# A helical minibinder against a Bacillaceae CC/Se motif protein

The surface this binder covers combines exposed β-strands with the loops beside them, and offers a mixture of aromatic rings, acidic side chains and backbone groups. It belongs to a CC/Se motif family (seleno)protein from Bacillaceae, and the sequence used here may be just one domain of it.

Target sequence: MLVNVNSETRQWIRKNGGAVTLSPFQPFGRSSRSLIDVELSFEKPVEAEGYHLIEVKDIQVYVHPSLEVKKAAAIKINGYGPFRHLSVSGFKRFKKKSVI

Starting binder, 79 residues: SIEDLKRLLRYLNNKYGLYRYSKEIIEKVEKNPAFAEIAIERLREALLKAYEQGMKPSMAEEIAEVLPYIIKEAEKQLQ

A model of the two together, with the target as the first chain:
Amino acid sequence: MLVNVNSETRQWIRKNGGAVTLSPFQPFGRSSRSLIDVELSFEKPVEAEGYHLIEVKDIQVYVHPSLEVKKAAAIKINGYGPFRHLSVSGFKRFKKKSVI
Amino acid sequence: SIEDLKRLLRYLNNKYGLYRYSKEIIEKVEKNPAFAEIAIERLREALLKAYEQGMKPSMAEEIAEVLPYIIKEAEKQLQ
């Protein structure tokens, strides 16, 4: 698994502890529009041995094993001004069937 | 729960850059945890509406419009 993280993004991660964790997340919960997306956290996972650890130069990227990558994943800075943030791409997103 | 709210807000912060609003919501809910589920419901409703209407990944403006109302509503119920 390849995760591209450019120099500016690595600097941001260093300022936030040197690690990021990518986890599956359902932003809508158990709604009729179930979606599984990717959550990025600067905290290391509690059970780190269950995560894939990828070292990108001087930072650590923990990837939950349920996340599927198409070709390569990337973490980039996106947005403008006060809305600058880390954005994640290259992971497969999918919808679940509606829940009764 | 406040934990579910924190995860949802972290997701929105990392997805759309909404850092300043999420801190205020957490502080208000920590003072009255009963508001956590109200905040979650309102944020999910806004996100779901944007998604169903074909909103693109730049949904930060739509969600930012919801956050001030959530804060105002929490303050109103604390009175």
């Amino acid at each position: 698994m390849l995760v591209n993280v450019n120099s500016e993004t690595r600097q941001w991660i260093r300022k936030n502890g040197g690690a990021v964790t990518l986890s599956p997340f359902q932003p809508f919960g158990r709604s009729s529009r179930s979606l599984i997306d990717v959550e990025l956290s600067f905290e290391k996972p509690v059970e780190a041995e269950g995560y894939h650890l990828i070292e990108v130069k001087d930072i650590q990227v923990y990837v939950h094993p349920s996340l599927e990558v198409k070709k390569a994943a990337a973490i980039k800075i996106n947005g403008y001004g006060p809305f600058r943030h880390l954005s994640v791409s290259g992971f497969k997103r999918f919808k679940k069937k509606s829940v009764i | 729960s406040i934990e579910d709210l924190k995860r949802l807000l972290r997701y929105l912060n990392n997805k759309y850059g909404l850092y300043r609003y999420s801190k205020e919501i957490i502080e208000k809910v920590e003072k009255n945890p009963a508001f956590a589920e109200i905040a979650i419901e309102r944020l999910r409703e806004a996100l779901l509406k944007a998604y169903e209407q074909g909103m693109k990944p730049s949904m930060a403006e739509e969600i930012a419009e919801v956050l001030p109302y959530i804060i105002k509503e929490a303050e109103k119920q604390l009175q």

On the target, the strands contribute Phe25, Asp37, Glu39, Leu40, Ser41 and His85. One loop carries Pro27, Phe28, Arg33 and Leu35, and another carries Tyr80 and Phe83.

All structures here are models, and every effect on binding is predicted from them, not measured. Mutations are always in the binder, and each variant is built on the running best and compared with it. At first that is the starting design, which has no reliable placement on the target.

## Binder helices 1 and 3

L48M ranks about level with the starting design. This helix 3 mutation exchanges a branched hydrophobic side chain for a longer, more flexible one. Neither version docks with confidence, so the result says little about what the position needs, and Leu48 stays.

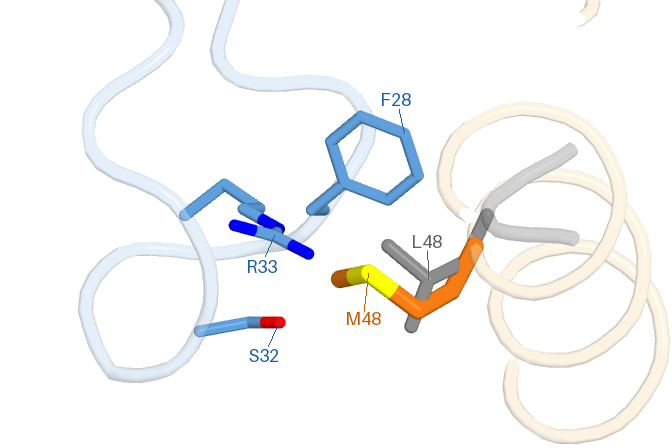
The L48M site near target Phe28, Ser32 and Arg33, with the old side chain in gray, the new one in orange and target residues in blue. Each close-up shows one of several predicted models, with close polar atoms joined by dashes; the description keeps to bonds found in a majority of the models.

With Y11K, predicted affinity falls. An aromatic ring on helix 1 gives way to a flexible, positively charged chain. The binder's placement remains uncertain, so the drop cannot be traced to a particular contact.

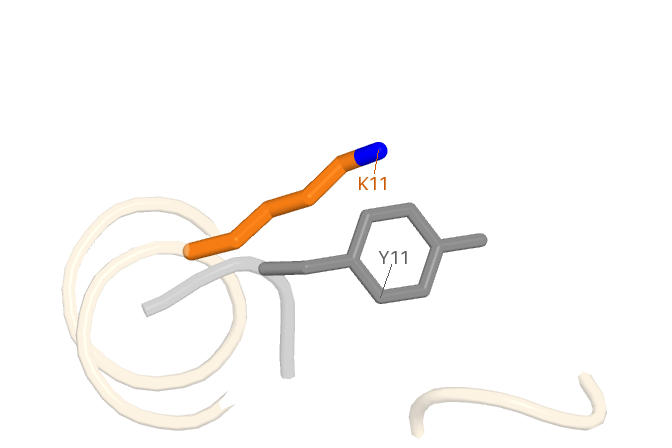
Y11K, with the old binder laid onto the new pose and no target residue close enough to be drawn.

L48N/E52Q leaves computed binding essentially unchanged. On helix 3, a hydrophobic residue becomes polar and an acid becomes a neutral amide. There is still no dependable pose to interpret, and neither mutation is kept.

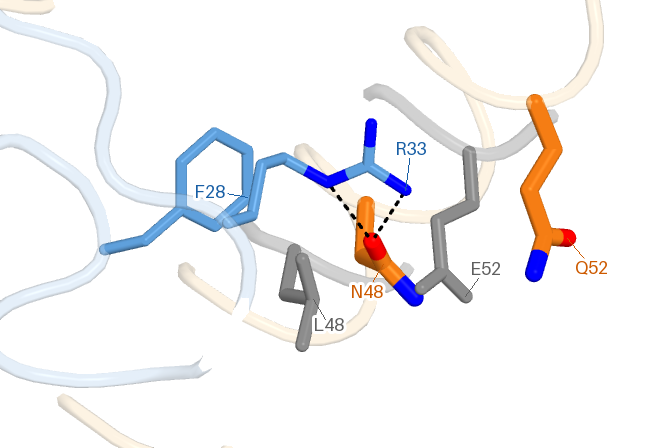
L48N/E52Q, shown with target Phe28 and Arg33.

R44A/L47A ranks lower. Both helix 3 side chains shrink to methyl groups, removing a positive charge and hydrophobic bulk. Either might be useful to the binder, but the unsettled models cannot show how.

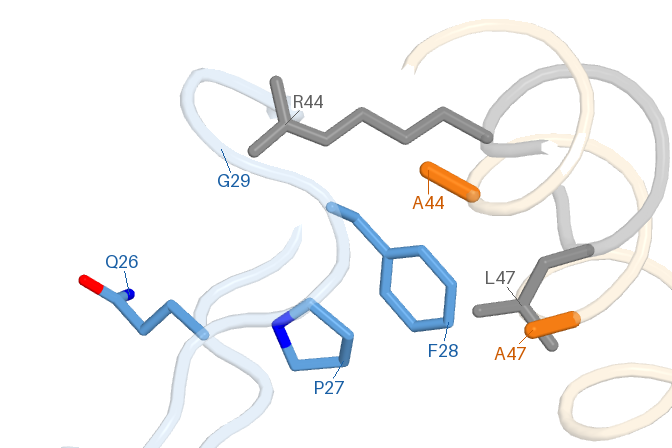
R44A/L47A beside the target stretch from Gln26 to Gly29.

Computed binding goes down with Y11F/E52Y. Position 11 keeps its ring but loses its hydroxyl, while position 52 trades an acid for a ring. With two mutations and no trustworthy pose, the cause remains open.

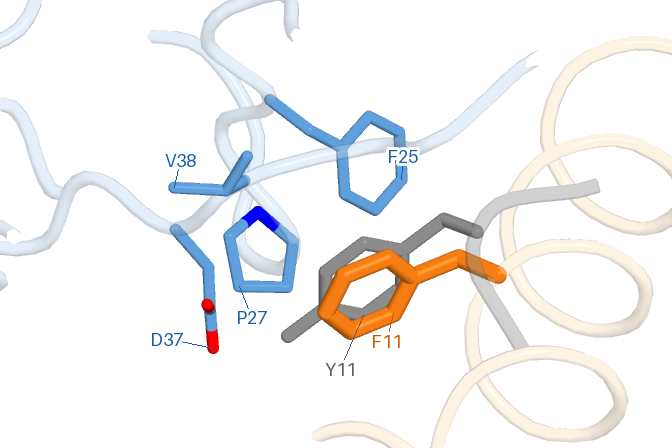
The Y11F site with target Phe25, Pro27, Asp37 and Val38.

R7K/R10K lowers predicted affinity. Both helix 1 positions stay positive, but lysine lacks arginine's flat guanidinium group, which can donate several hydrogen bonds at once. That difference may matter, although the docking is again too uncertain to tell. The starting design remains the running best.

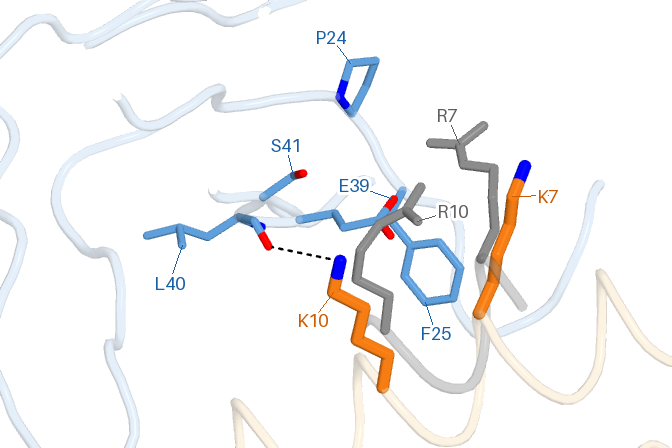
R7K/R10K near target Pro24, Phe25, Glu39, Leu40 and Ser41.

## The ends of helix 1 and the following loop

D4F/Y16F ranks far higher, and the binder now takes up a well-defined position. Near the start of helix 1, the new Phe4 lies against target Phe25. At the other end, Phe16 only grazes target Phe83 and His85.

Replacing an acid with a ring next to an exposed phenylalanine offers a way to bury nonpolar surface, so Phe4 is the more obvious explanation. The mutations arrive together, however, and Phe16 could also help, perhaps by influencing the binder's own fold. Both are carried forward in the new running best.

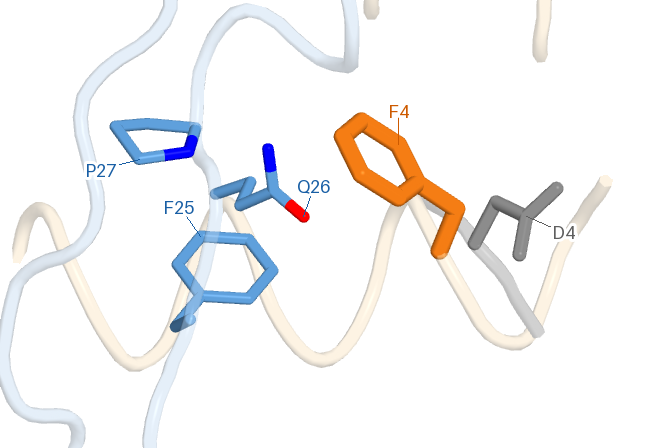
D4F beside target Phe25, Gln26 and Pro27.

For N14F/L18F, predicted affinity falls sharply. In the running best, binder Asn14 rests on target Leu40 and hydrogen-bonds to its backbone, while its own backbone bonds to target His85. Binder Leu18, in the loop after helix 1, sits against target Phe83.

The variant no longer has a reliable pose. A phenyl ring cannot reproduce asparagine's side-chain hydrogen bond, and either new ring might crowd its surroundings. The two effects cannot be separated here.

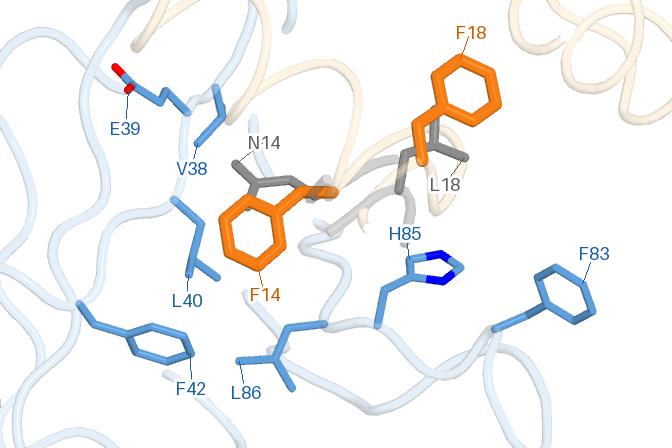
N14F/L18F among target residues including Val38, Glu39, Leu40, Phe83 and His85.

F16Y/Y51R sends computed binding far down. The restored Tyr16 brushes target Phe83 and His85 just as Phe16 does, so the visible change is on helix 3. There, binder Tyr51 covers target Leu35 and hydrogen-bonds to target Asp37. Arg51 does neither, instead lying against target Phe28 and bonding to the backbone of target Arg33.

Tyrosine seems well suited to a spot with both a hydrophobic neighbour and an acid, and the new contacts apparently do not compensate. Reverting position 16 may account for some of the loss too.

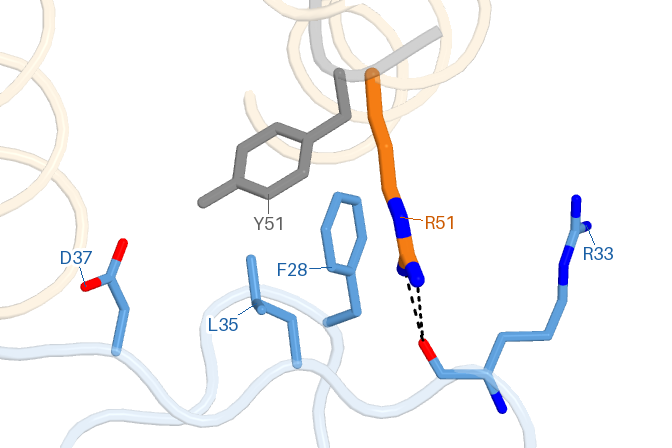
Y51R with target Phe28, Arg33, Leu35 and Asp37.

L18R, on its own, ranks much lower. The contact between binder Leu18 and target Phe83 gives way to an uncertain placement of the whole binder. Arginine can pair with aromatic rings, but this site appears to prefer a compact, nonpolar side chain to a long, charged one. The running best keeps Leu18.

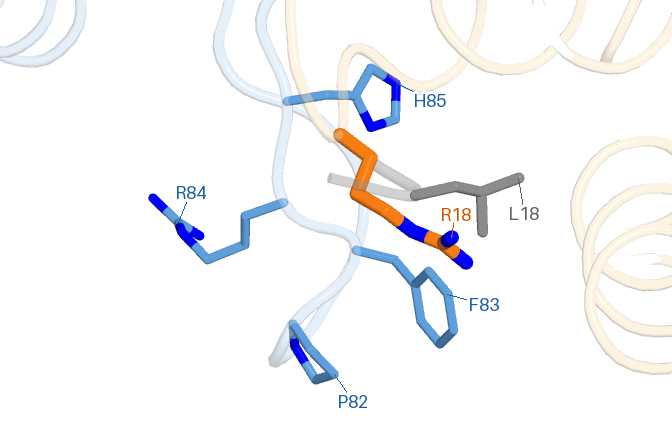
L18R next to target Pro82, Phe83, Arg84 and His85.

## Around target Pro27, Phe28 and Asp37

Y11H/R44D brings a large fall in predicted affinity. In the running best, binder Tyr11 lies across target Phe25, Pro27 and Asp37 and hydrogen-bonds to that aspartate. Binder Arg44 bonds to the backbone of target Pro27 and leans on target Phe28.

After the mutations, the docking is unresolved. Histidine is shorter than tyrosine and may be unable to cover the hydrophobic patch while reaching the acid. Aspartate has neither arginine's length nor its ability to donate a hydrogen bond to a backbone carbonyl. Either loss could be responsible.

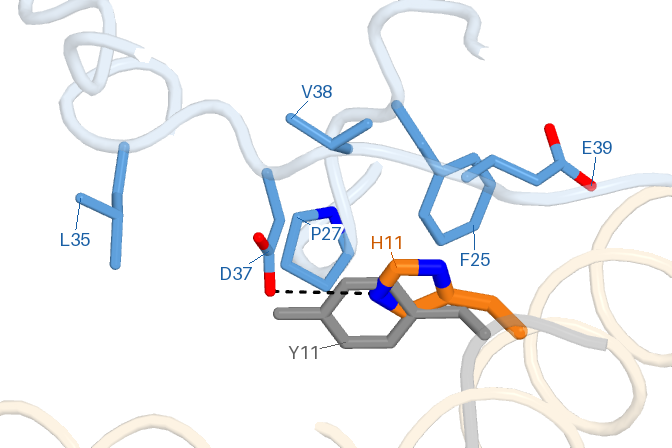
The Y11H site with target Phe25, Pro27, Leu35 and Asp37 to Glu39.

Computed binding drops steeply with K15L/F16L. Binder Lys15 forms a salt bridge with target Asp37, and its backbone hydrogen-bonds to target His85. It also sits near the like charge of target Arg93.

Leucine would remove that repulsion but also the salt bridge, and the variant has no settled pose. The charge pair may be worth more than the repulsion costs, though the simultaneous loss of the Phe16 ring, which only lightly touches the target, clouds that inference.

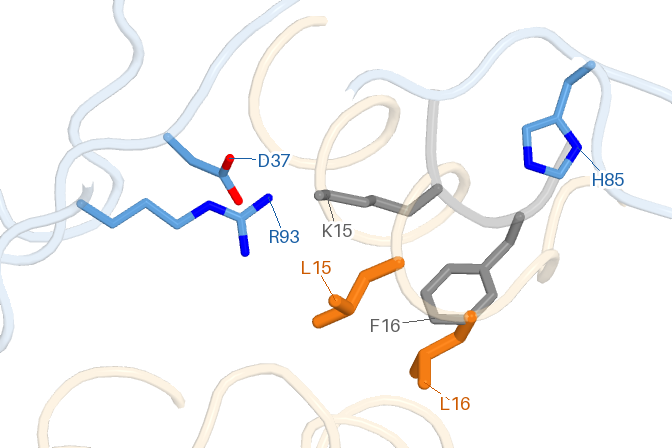
K15L/F16L near target Asp37, His85 and Arg93.

F16Y/L47N ranks far below the running best. Binder Leu47 nestles against target Pro27 and Phe28, and with asparagine there and tyrosine at position 16 the pose becomes unreliable. An amide is a poor chemical match for those nonpolar rings, which makes L47N a plausible cause. However, both variants that restore Tyr16 fare badly, so that mutation cannot be dismissed. The running best still carries only D4F/Y16F.

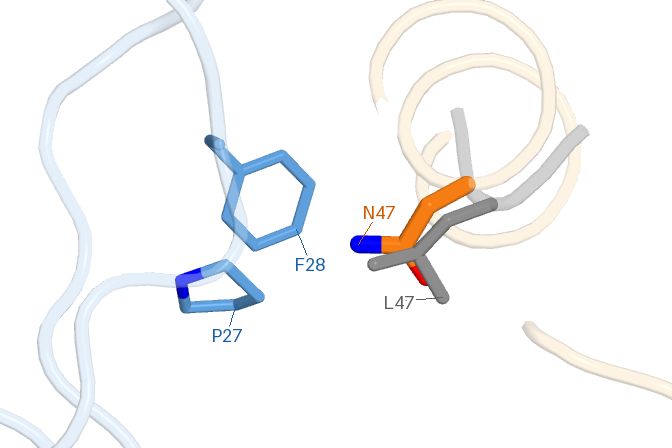
L47N beside target Pro27 and Phe28.

## Helix 4 and the target's Tyr80–Phe83 loop

E61P raises predicted affinity. Binder Glu61 hydrogen-bonds to target Tyr80 and touches both that ring and target Phe83, whereas Pro61 retains only the Phe83 contact. The contacts alone therefore do not explain the gain.

Proline may sit more comfortably than a carboxylate against an aromatic ring, or it may steady the backbone in this early part of helix 4. The variant becomes the running best, with Pro61 added to Phe4 and Phe16.

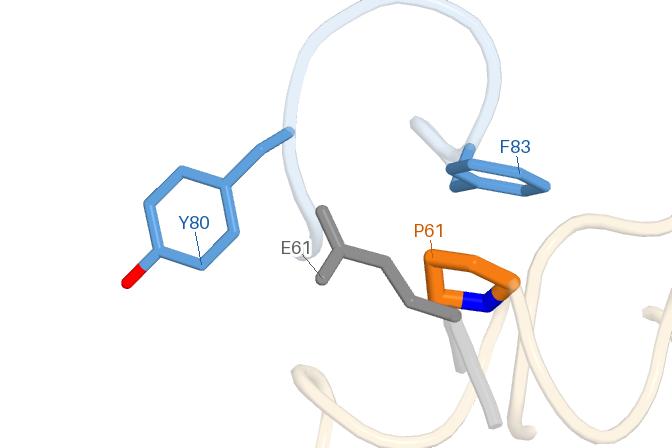
E61P with target Tyr80 and Phe83.

With L48M/P57S, computed binding goes down by a wide margin. Beforehand, binder Leu48 rests on target Phe28 and binder Pro57 just reaches target Tyr80. The variant cannot be placed with confidence.

So light a contact is an unconvincing explanation for so large a loss. Serine may instead loosen the start of helix 4, which proline constrains. The earlier neutral result for L48M points tentatively toward P57S, but it comes from a binder with no defined pose. Neither mutation is adopted from this variant.

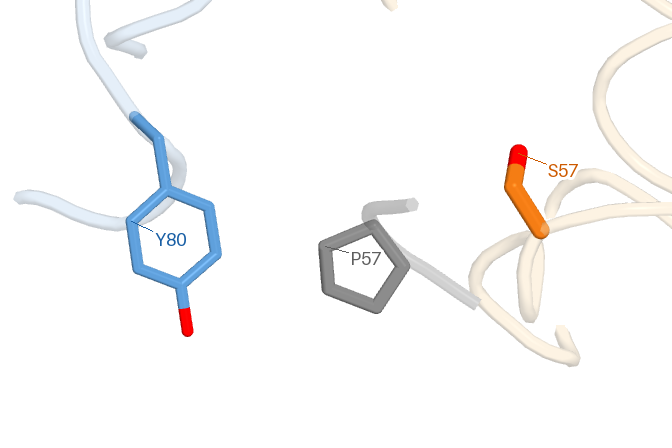
P57S near target Tyr80, with the variant laid onto the earlier design's pose.

## Along the target's strands and neighbouring loops

F4M/N14Q ranks lower. Binder Met4 still touches target Phe25, as Phe4 does. Binder Gln14 keeps the hydrogen bonds to the backbone of target Leu40 and to target His85, and adds one to the backbone of target Val38, but it loses asparagine's close packing with Leu40.

Elsewhere, binder Arg10 leaves target Leu40 and binder Tyr51 leaves target Leu35, while binder Leu48 gains target Arg33. The longer amide may shift the helix, or methionine may be a poorer partner for Phe25. In either case, the extra hydrogen bond does not bring a better prediction, and the variant is set aside.

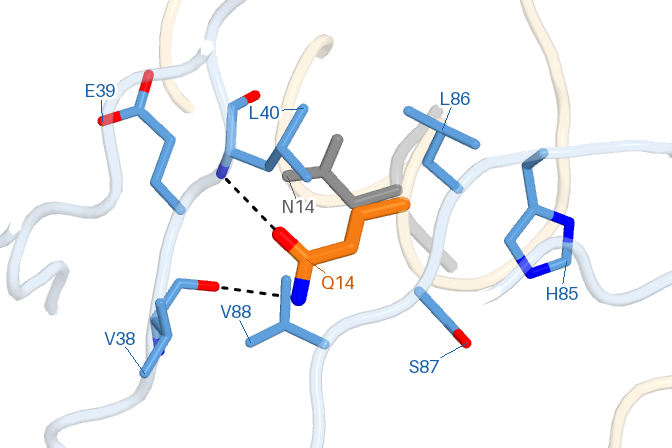
The N14Q site between target Val38 to Leu40 and His85 to Val88.

Predicted affinity rises with L18V/L48M. Binder Val18 preserves the contact with target Phe83 using a smaller side chain. Binder Met48 keeps the contact with target Phe28 and also extends to target Arg33.

Other contacts rearrange as well. Binder Phe4 gains target Pro27, and binder Arg20 meets target Trp12. The backbone hydrogen bond to target His85 passes from binder Lys15 to binder Gly17, while binder Tyr19 and Ala64 lose touch with target His85 and Phe83, respectively.

A smaller loop residue and a longer helix 3 residue may together let the binder seat differently, but neither can be credited alone. Both join the running best. Met48 is evidently acceptable in this setting, which adds to the suspicion that P57S causes the earlier loss.

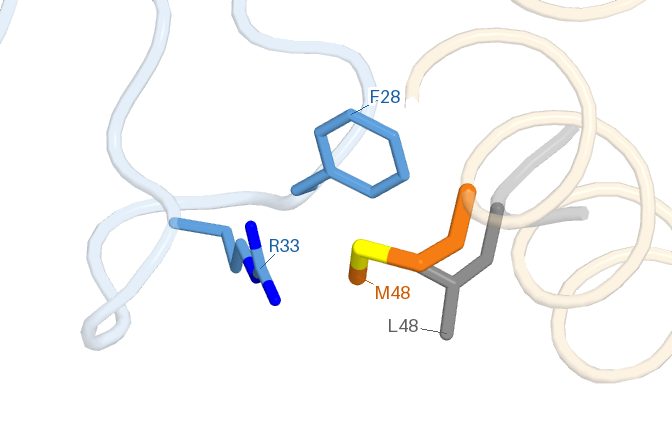
L48M alongside target Phe28 and Arg33.

R10S/A60P ranks much lower. Binder Arg10 lies along target Glu39 and Ser41 and forms a salt bridge with Glu39, whereas Ser10 offers only a hydrogen bond to that acid. On helix 4, binder Ala60 touches target Phe83, but Pro60 has no persistent target contact.

Binder Phe4 also loses target Pro27, and the backbones of binder Asn14 and Gly17 let go of target His85. In exchange, binder Leu8 reaches target Pro27, binder Met59 reaches target Phe83, and binder Lys15 regains its bond to His85. The missing charge pair could explain the fall, as could distortion from placing a proline directly before Pro61. Neither mutation is kept.

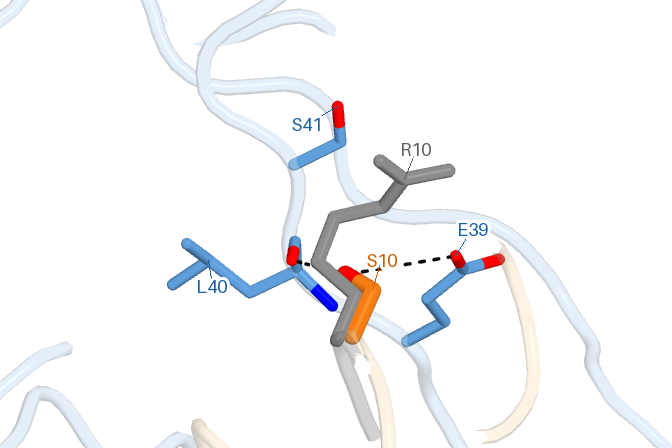
R10S with target Glu39, Leu40 and Ser41.

## The whole interface

The best design overall carries D4F/Y16F/L18V/L48M/E61P. It ranks far higher than the starting design and has a confidently modelled interface.

Final binder: SIEFLKRLLRYLNNKFGVYRYSKEIIEKVEKNPAFAEIAIERLREALMKAYEQGMKPSMAPEIAEVLPYIIKEAEKQLQ

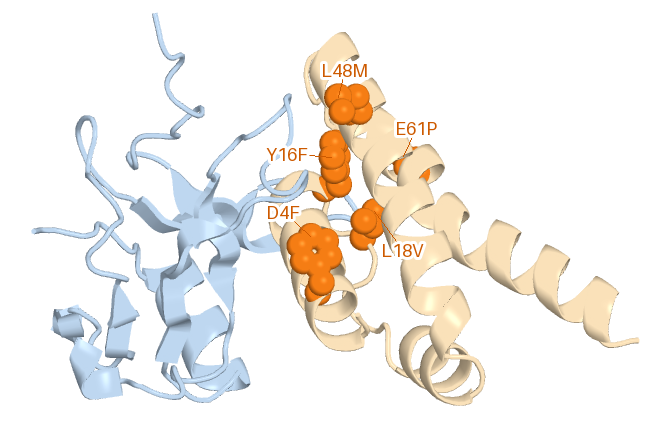
The final complex, with the target in pale blue, the binder in pale orange and side chains that differ from the start as orange spheres.

## What the target wants from a binder

The predictions favor nonpolar cover for the target's exposed rings. Binder Phe4, Leu8 and Tyr11 gather around target Phe25, with Phe4 and Tyr11 also reaching Pro27. Binder Arg44, Leu47, Met48 and Tyr51 surround target Phe28. At target Phe83, the favored side chains are compact: binder Val18, Ala60 and Pro61, with Pro57 against the neighbouring target Tyr80. Phenylalanine is also retained at binder position 16, although its direct contacts give little reason for that preference.

Between these patches, the predictions favor polar groups with the right reach. Binder Arg7 and Arg10 pair with target Glu39, while binder Lys15 and the hydroxyls of Tyr11 and Tyr51 engage target Asp37. Exposed target backbone finds partners too: Pro24 in binder Arg7, Pro27 in binder Arg44, and Leu40 in the short amide of binder Asn14. The binder's own backbone at positions 14 and 17 bonds to target His85.

The clearest thing to avoid is arginine at binder position 18, which sharply lowers predicted affinity by itself. Evidence from paired mutations is less certain, but it argues against removing the positive charges that face the target's acids, replacing Tyr11 or Tyr51, making position 47 polar or enlarging Asn14. Proline depends on its position: the predictions favor it at 61 and support keeping it at 57, while the variant that adds it at 60 ranks far lower.